# Fitting a helical minibinder to RecX

The site on RecX, a regulatory protein from Alphaproteobacteria, posed a problem of mixed chemistry. Tyrosines and leucines lay among charged side chains, histidines, asparagines and stretches of loop. A binder covering such a surface has to bury nonpolar atoms while compensating polar groups for the water they lose.

Target sequence: MISEYLKKYSYYYLTRYSVTKKKFENILKRKISKDYFQKKISTEEKNKYISEIPEIVDHHKKNGCFNEKNLIDLKINSLIEKGYSLKKIKISLIKLCFNKEILDTKMSSLYSNERLNYDLMENFFNRSKIFINNAQKKNDFKKILNKFINMGFEYNESLDYLKQKLNFYDHP

Starting binder, 83 residues with two helices: MSERERRRRESLELQLEDRLERLKTLFQQASSELRDYERPAASSGSSSGDDTRKPVKEMRRIIPFIADAIPRVERRLARLERQ

Predicted structure:
Amino acid sequence: MISEYLKKYSYYYLTRYSVTKKKFENILKRKISKDYFQKKISTEEKNKYISEIPEIVDHHKKNGCFNEKNLIDLKINSLIEKGYSLKKIKISLIKLCFNKEILDTKMSSLYSNERLNYDLMENFFNRSKIFINNAQKKNDFKKILNKFINMGFEYNESLDYLKQKLNFYDHP
Amino acid sequence: MSERERRRRESLELQLEDRLERLKTLFQQASSELRDYERPAASSGSSSGDDTRKPVKEMRRIIPFIADAIPRVERRLARLERQ
Repeated sequence: MISEYLKKYSYYYLTRYSVTKKKFENILKRKISKDYFQKKISTEEKNKYISEIPEIVDHHKKNGCFNEKNLIDLKINSLIEKGYSLKKIKISLIKLCFNKEILDTKMSSLYSNERLNYDLMENFFNRSKIFINNAQKKNDFKKILNKFINMGFEYNESLDYLKQKLNFYDHP
Repeated sequence: MSERERRRRESLELQLEDRLERLKTLFQQASSELRDYERPAASSGSSSGDDTRKPVKEMRRIIPFIADAIPRVERRLARLERQ
């Protein structure tokens, strides 16, 4: 029998957030641990609630709450919109505990799209216009390039993109 | 509207559609659990009460919480679709 404690928290959480099954398990463990540390629940209650996690997670899984194939597409689209590099997208998806086979399949598909990396650099450039404009006023191209590298874009591709976008070419 | 703005709107629409579907699923799930808790085991007052009554009380609180979120998401989605 699942406690009201876990049932209540699970419904409130899943109403607000879309998560993987594994991430949700970790969230429940963290909630129980936090409440125990804050002395809101006893040692006996903590152990009981931890033992209930598999059942409450399976309950929501059977009702369709963890569609990882759909969720990974939503997260990828959101990260593309924010101007993330493919490297940063992969790191973000790993942190969300996606199934490795689903993640590897999606990342392979993204890497095979040659135009996507330039579209991501374009998105990042447009999101960073204030920074870029300020660095251009100071003739600090290296600062702009470093910002792209720190965002996970490859050096040569970033250099070629920025030279063309900013009309800055090397002397022959 | 620029292509970048179109992609941003479409991404947000997909996110809101996913959330709306999840809210409706959770509403149906919680409502079903409430029906099961309220179903009498027999024709007369055979329930001992307190442990059974606690799950019913929480289900009655959770259902309106989910139901209130649904129209807010629907309105936001409708605004995006009109752009």

All structures and binding outcomes here were computed, and none was measured. Each round was compared with the working design, the best one up to that point.

## Round 1: R8N

Binder R8, early in helix 1, rested against target E81. Predicted affinity following R8N turned out lower. The asparagine only grazed E81, suggesting that arginine's reach, and perhaps its charge, suited this acidic neighbour. R8 stayed.

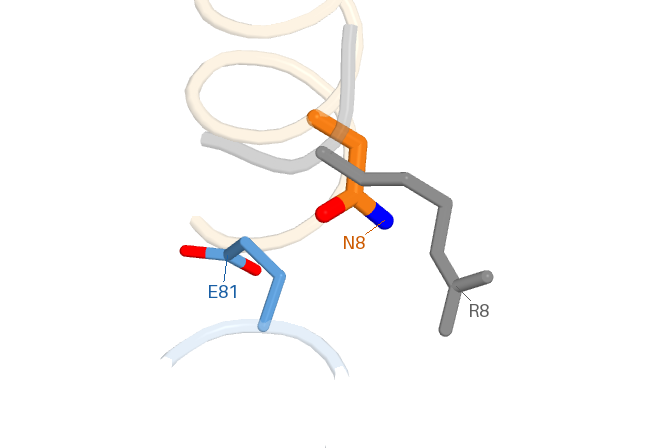
R8N beside target E81, with the old side chain gray, the new one orange and the target residue blue. Here and below, any dashes link polar atoms that lie close in one sampled model; the discussion ignores those that don't recur across predictions.

## Round 2: Q29W with Q15T and K54H

In helix 1, binder Q29 hydrogen-bonded to target Y11, H59 and H60, while Q15 brushed target L74 and S78. In helix 2, K54 lay against target E4. Modelled affinity after the three changes was greatly reduced, and they were dropped. No reliable pose emerged, so contacts could not explain the loss.

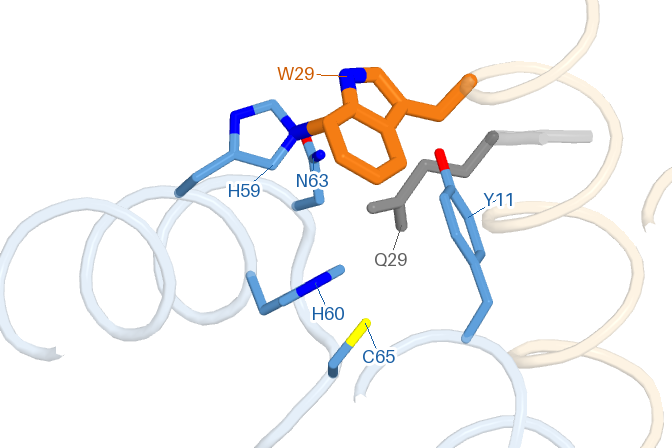
Q29W with target Y11, H59, H60, N63 and C65.

## Round 3: L14F, Q29S and I62F

Besides shortening Q29, this round enlarged binder L14, which skimmed target L74 and N77, and helix 2's I62, which sat on target Y11 and Y12. This form performed far worse than the working design in the prediction. Its placement was uncertain, and no single change could be blamed.

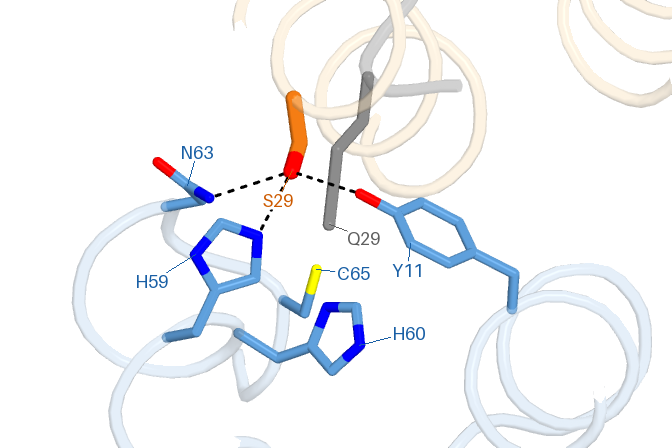
Q29S with target Y11, H59, H60, N63 and C65.

## Round 4: E33D

Binder E33, in helix 1, formed a salt bridge with target K7 and hydrogen bonds to Y11 and H59. Computed engagement with E33D was comparable to the working design's. Aspartate kept all those interactions, so a shorter carboxylate apparently served as well. E33 was retained.

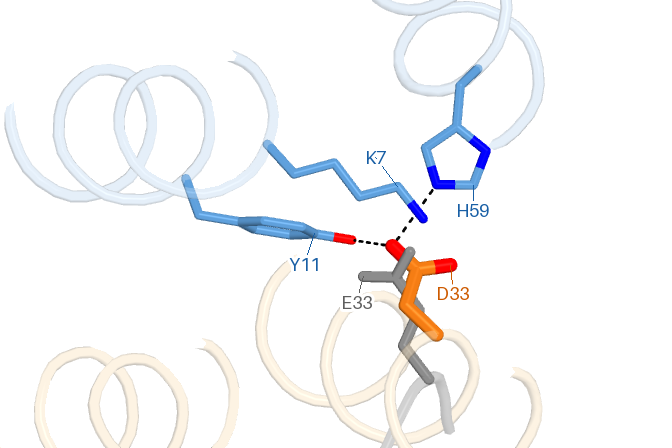
E33D with target K7, Y11 and H59.

## Round 5: L14I, L23V and I66N

Binder L14 lay loosely by target L74 and N77, L23 in helix 1 leaned on target T15, and I66 in helix 2 just reached target Y11 and T15. With all three replaced, the binder was expected to bind far less avidly. There was no dependable model of the complex to show why.

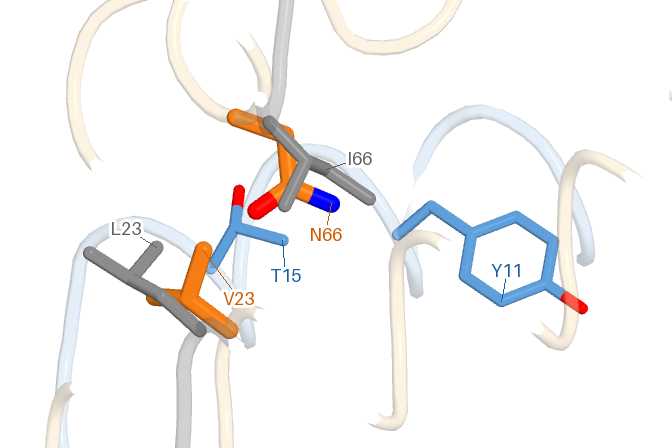
I66N and L23V with target Y11 and T15.

## Round 6: K54Q, R61M and I66F

These changes all fell in helix 2, where K54 met target E4, R61 sat near the similarly charged target K8, and I66 grazed target Y11 and T15. My read of the prediction was a large loss in affinity. Without a trustworthy pose, I could not separate the removal of positive charges from the added aromatic bulk.

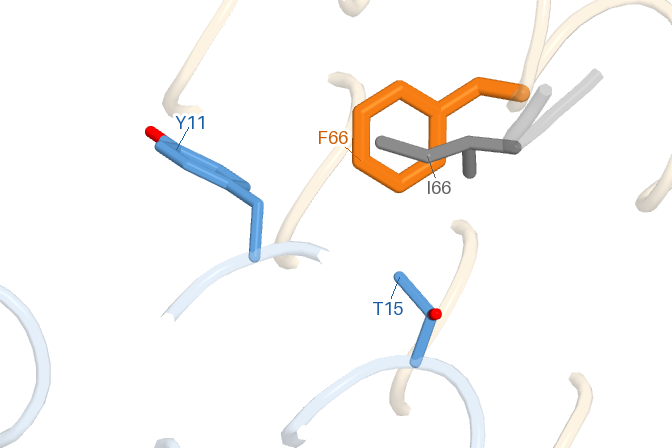
I66F with target Y11 and T15.

## Round 7: K54L

Binder K54, lying against target E4, was now changed alone. Predicted affinity following K54L came out lower. Leucine hardly reached E4, and a new salt bridge between binder E58 and target K8 did not compensate. Losing a positive charge beside the acidic E4 was a plausible cause.

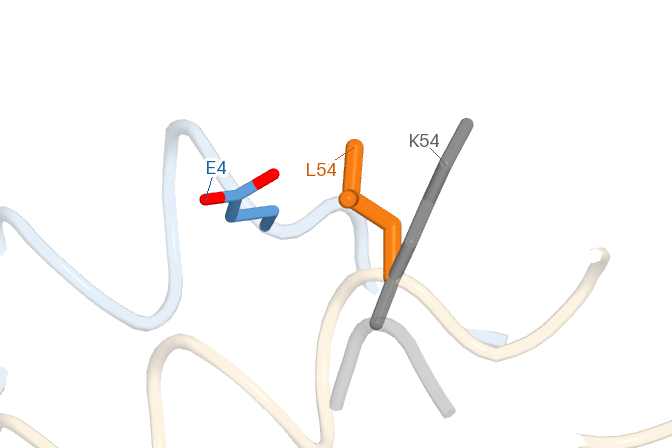
K54L beside target E4.

## Round 8: Q29I

Binder Q29 hydrogen-bonded to target Y11, H59 and H60 and also pressed against N63. Computed affinity after Q29I was reduced. Isoleucine still contacted Y11 and N63, but its side chain could make no hydrogen bonds, which probably left this polar cluster less well satisfied.

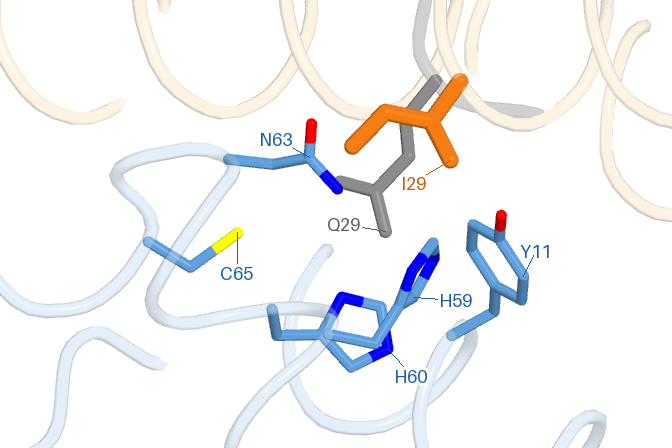
Q29I with target Y11, H59, H60, N63 and C65.

## Round 9: K54R

The binder lysine against target E4 became arginine. The K54R form was predicted to perform on a par with the working design and was not adopted. Like leucine, arginine made only glancing contact with E4, so their different outcomes suggested that charge mattered more here than close packing.

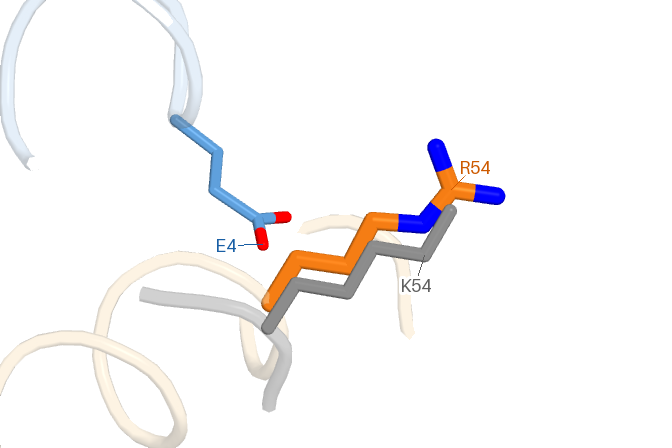
K54R beside target E4.

## Round 10: L14F, R19W and F65L

In helix 1, L14 lightly touched target L74 and N77, as R19 did target T15 and R16. In helix 2, F65 covered target Y12 and T15. The combined effect on modelled engagement was a steep reduction. The binder could not be placed with confidence, leaving the cause unresolved.

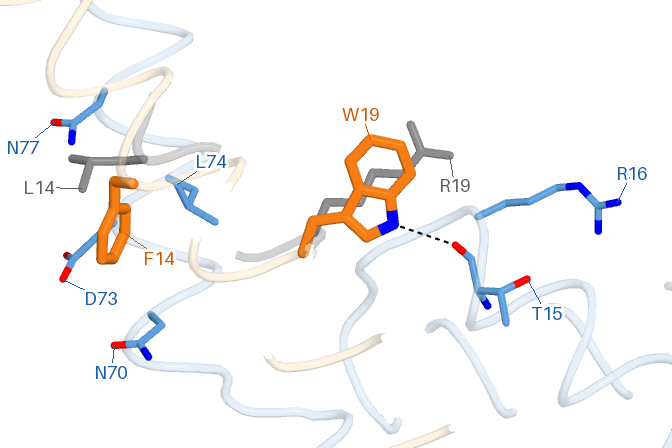
L14F and R19W with target T15, R16, N70, D73, L74 and N77.

## Round 11: Q29S

Binder Q29, the partner of target Y11, H59 and H60, became serine with nothing else altered. By the prediction, this binder might well bind just as before, and glutamine stayed. Serine hydrogen-bonded to target Y11, H59 and N63. Set beside isoleucine, this implied that polarity counted for more than length. It also showed that Q29S alone did not explain round 3.

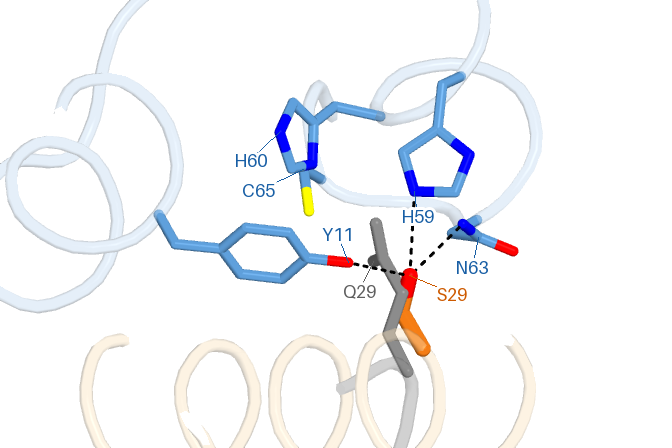
Q29S with target Y11, H59, H60, N63 and C65.

## Round 12: S11I

Binder S11, in helix 1, scarcely reached target N77 and S78. I read the computed result for S11I as a gain in affinity, and it entered the working design.

Isoleucine settled against target N77 and E81, probably filling space that serine had left open, since even polar side chains offer carbon atoms to pack against. Elsewhere, binder R4 gained a salt bridge to target E81, D18 a hydrogen bond to target S18, and R22 one to the backbone of target Y17. These may have contributed.

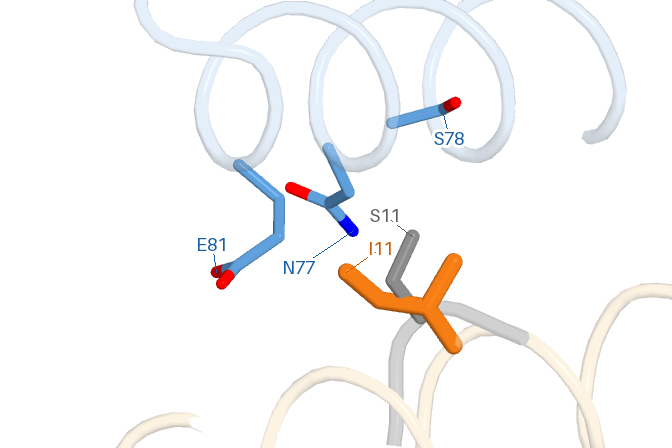
S11I with target N77, S78 and E81.

## Round 13: D18H

Further along helix 1, D18 now hydrogen-bonded to target S18 and N70 and lay against L74. Predicted affinity following D18H turned out higher, and the change was carried forward with S11I.

Histidine kept the N70 bond and nestled among target N67, N70, L71 and L74, while binder R22 took over hydrogen bonding to target S18. The ring likely suited this mixed patch by offering a flat surface to the leucines and a nitrogen to the asparagine.

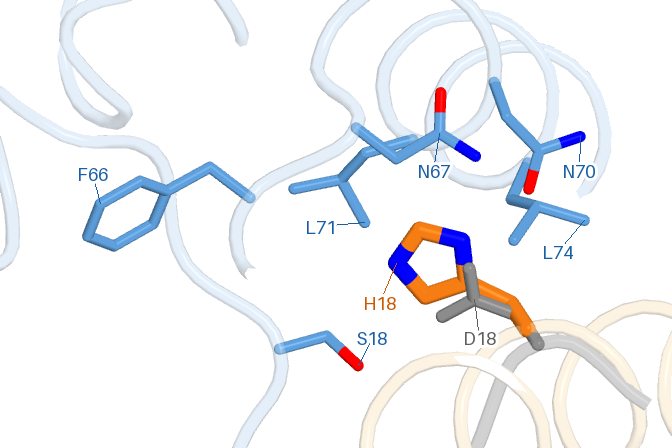
D18H with target S18, F66, N67, N70, L71 and L74.

## Round 14: T25N, Q29S and E58T

In helix 1, T25 rested on target N63, and Q29 bonded to target Y11, H59 and H60. In helix 2, E58 lay against target E4 and K8. Modelled affinity after these changes improved, and all three were kept.

Binder N25 hydrogen-bonded to the backbone of target N63 and G64, and S29 held target Y11 and H59. Binder T58 hydrogen-bonded to target E4 while still touching K8. Because Q29S alone had been neutral in an earlier background, I suspected the new backbone bonds or the removal of a negative charge near E4, but neither was isolated.

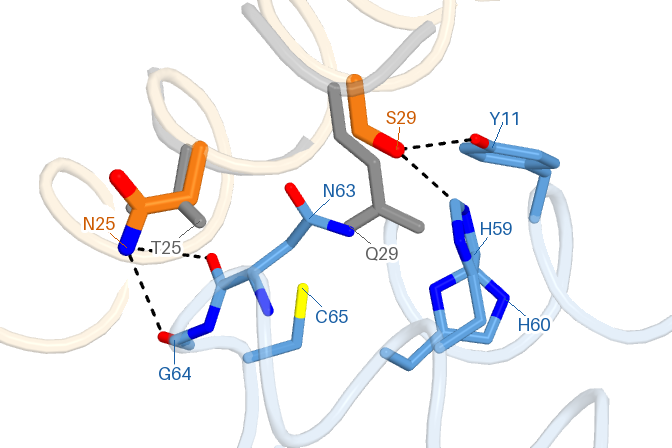
Q29S and T25N with target Y11, H59, H60, N63, G64 and C65.

## Round 15: K54R, I66V and R79A

In helix 2, K54 contacted target E4, I66 brushed target Y11 and T15, and R79 had no lasting target contact. The triple form was predicted to match the working design, roughly, and was set aside.

Binder R54 only grazed target E4, V66 did the same to T15, and A79 stayed clear of the interface. Binder I11 picked up target S78, while I62 traded target Y12 for K7. These small shifts may have balanced out.

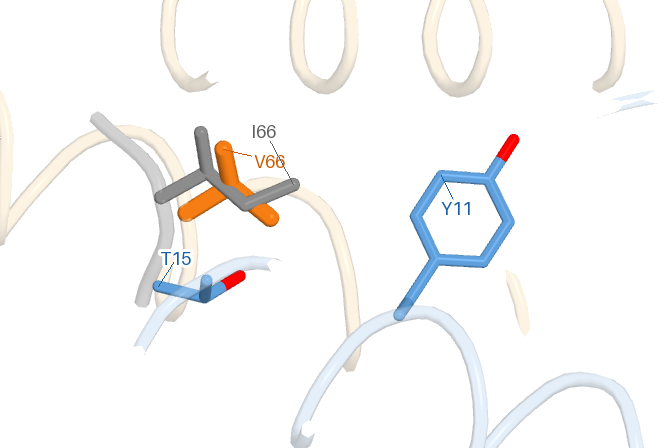
I66V with target Y11 and T15.

## Round 16: I66Q

Binder I66, at the fringe of target Y11 and T15, became glutamine. The effect on computed engagement was a reduction relative to the working design, so isoleucine stayed. Glutamine did gain a hydrogen bond to T15, but that perhaps failed to repay the cost of dehydrating an amide. A nonpolar preference would also fit the tolerance of valine in round 15.

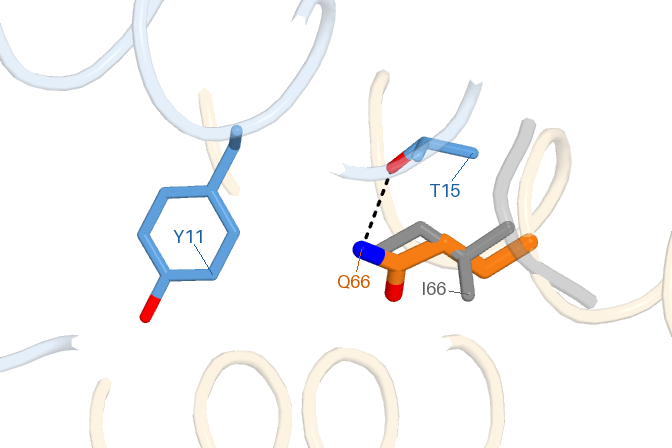
I66Q with target Y11 and T15.

## The resulting design

The best design came from round 14 and carried S11I, D18H, T25N, Q29S and E58T. It was predicted to bind far better than the start, with a confidently modelled interface.

Final sequence: MSERERRRREILELQLEHRLERLKNLFQSASSELRDYERPAASSGSSSGDDTRKPVKTMRRIIPFIADAIPRVERRLARLERQ

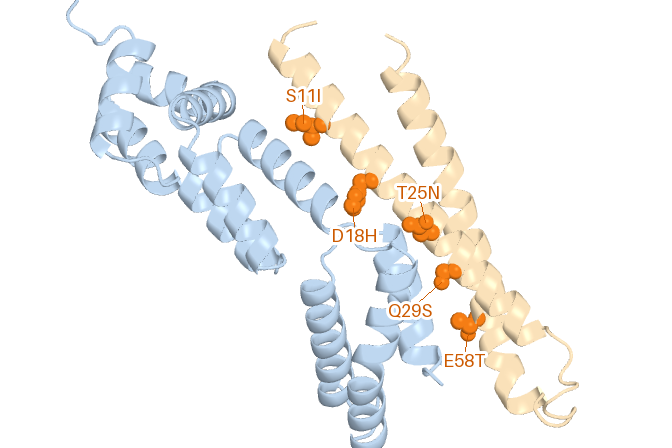
The final complex, with the target pale blue, the binder pale orange and side chains that differ from the start as orange spheres.

## What the predictions favored

The modelled interface centred on target Y11 and its neighbours Y12, L14 and T15, covered by the binder's nonpolar L23, L26, A30, M59, I62 and F65. Binder R22 fastened the adjoining backbone at target L14 and Y17. None of these binder residues was changed alone, so their importance was inferred from contacts.

Around that centre, the predictions favored a hydrogen-bonding glutamine or serine at binder position 29 and accepted either carboxylate at 33. Toward the start of helix 1, they favored histidine at 18 against target N70 and the nearby leucines, isoleucine at 11 against target N77 and E81, and a long arginine at 8. Neutral polar residues at 25 and 58 were favored together with S29, and a positive charge was preferred at 54, near target E4.

The predictions argued against shortening R8 to asparagine, putting aliphatic side chains at 29 or 54, or giving up the nonpolar residue at 66 for a hydrogen bond. Every combination that introduced phenylalanine or tryptophan also fared far worse, though none isolated the aromatic residue as the cause.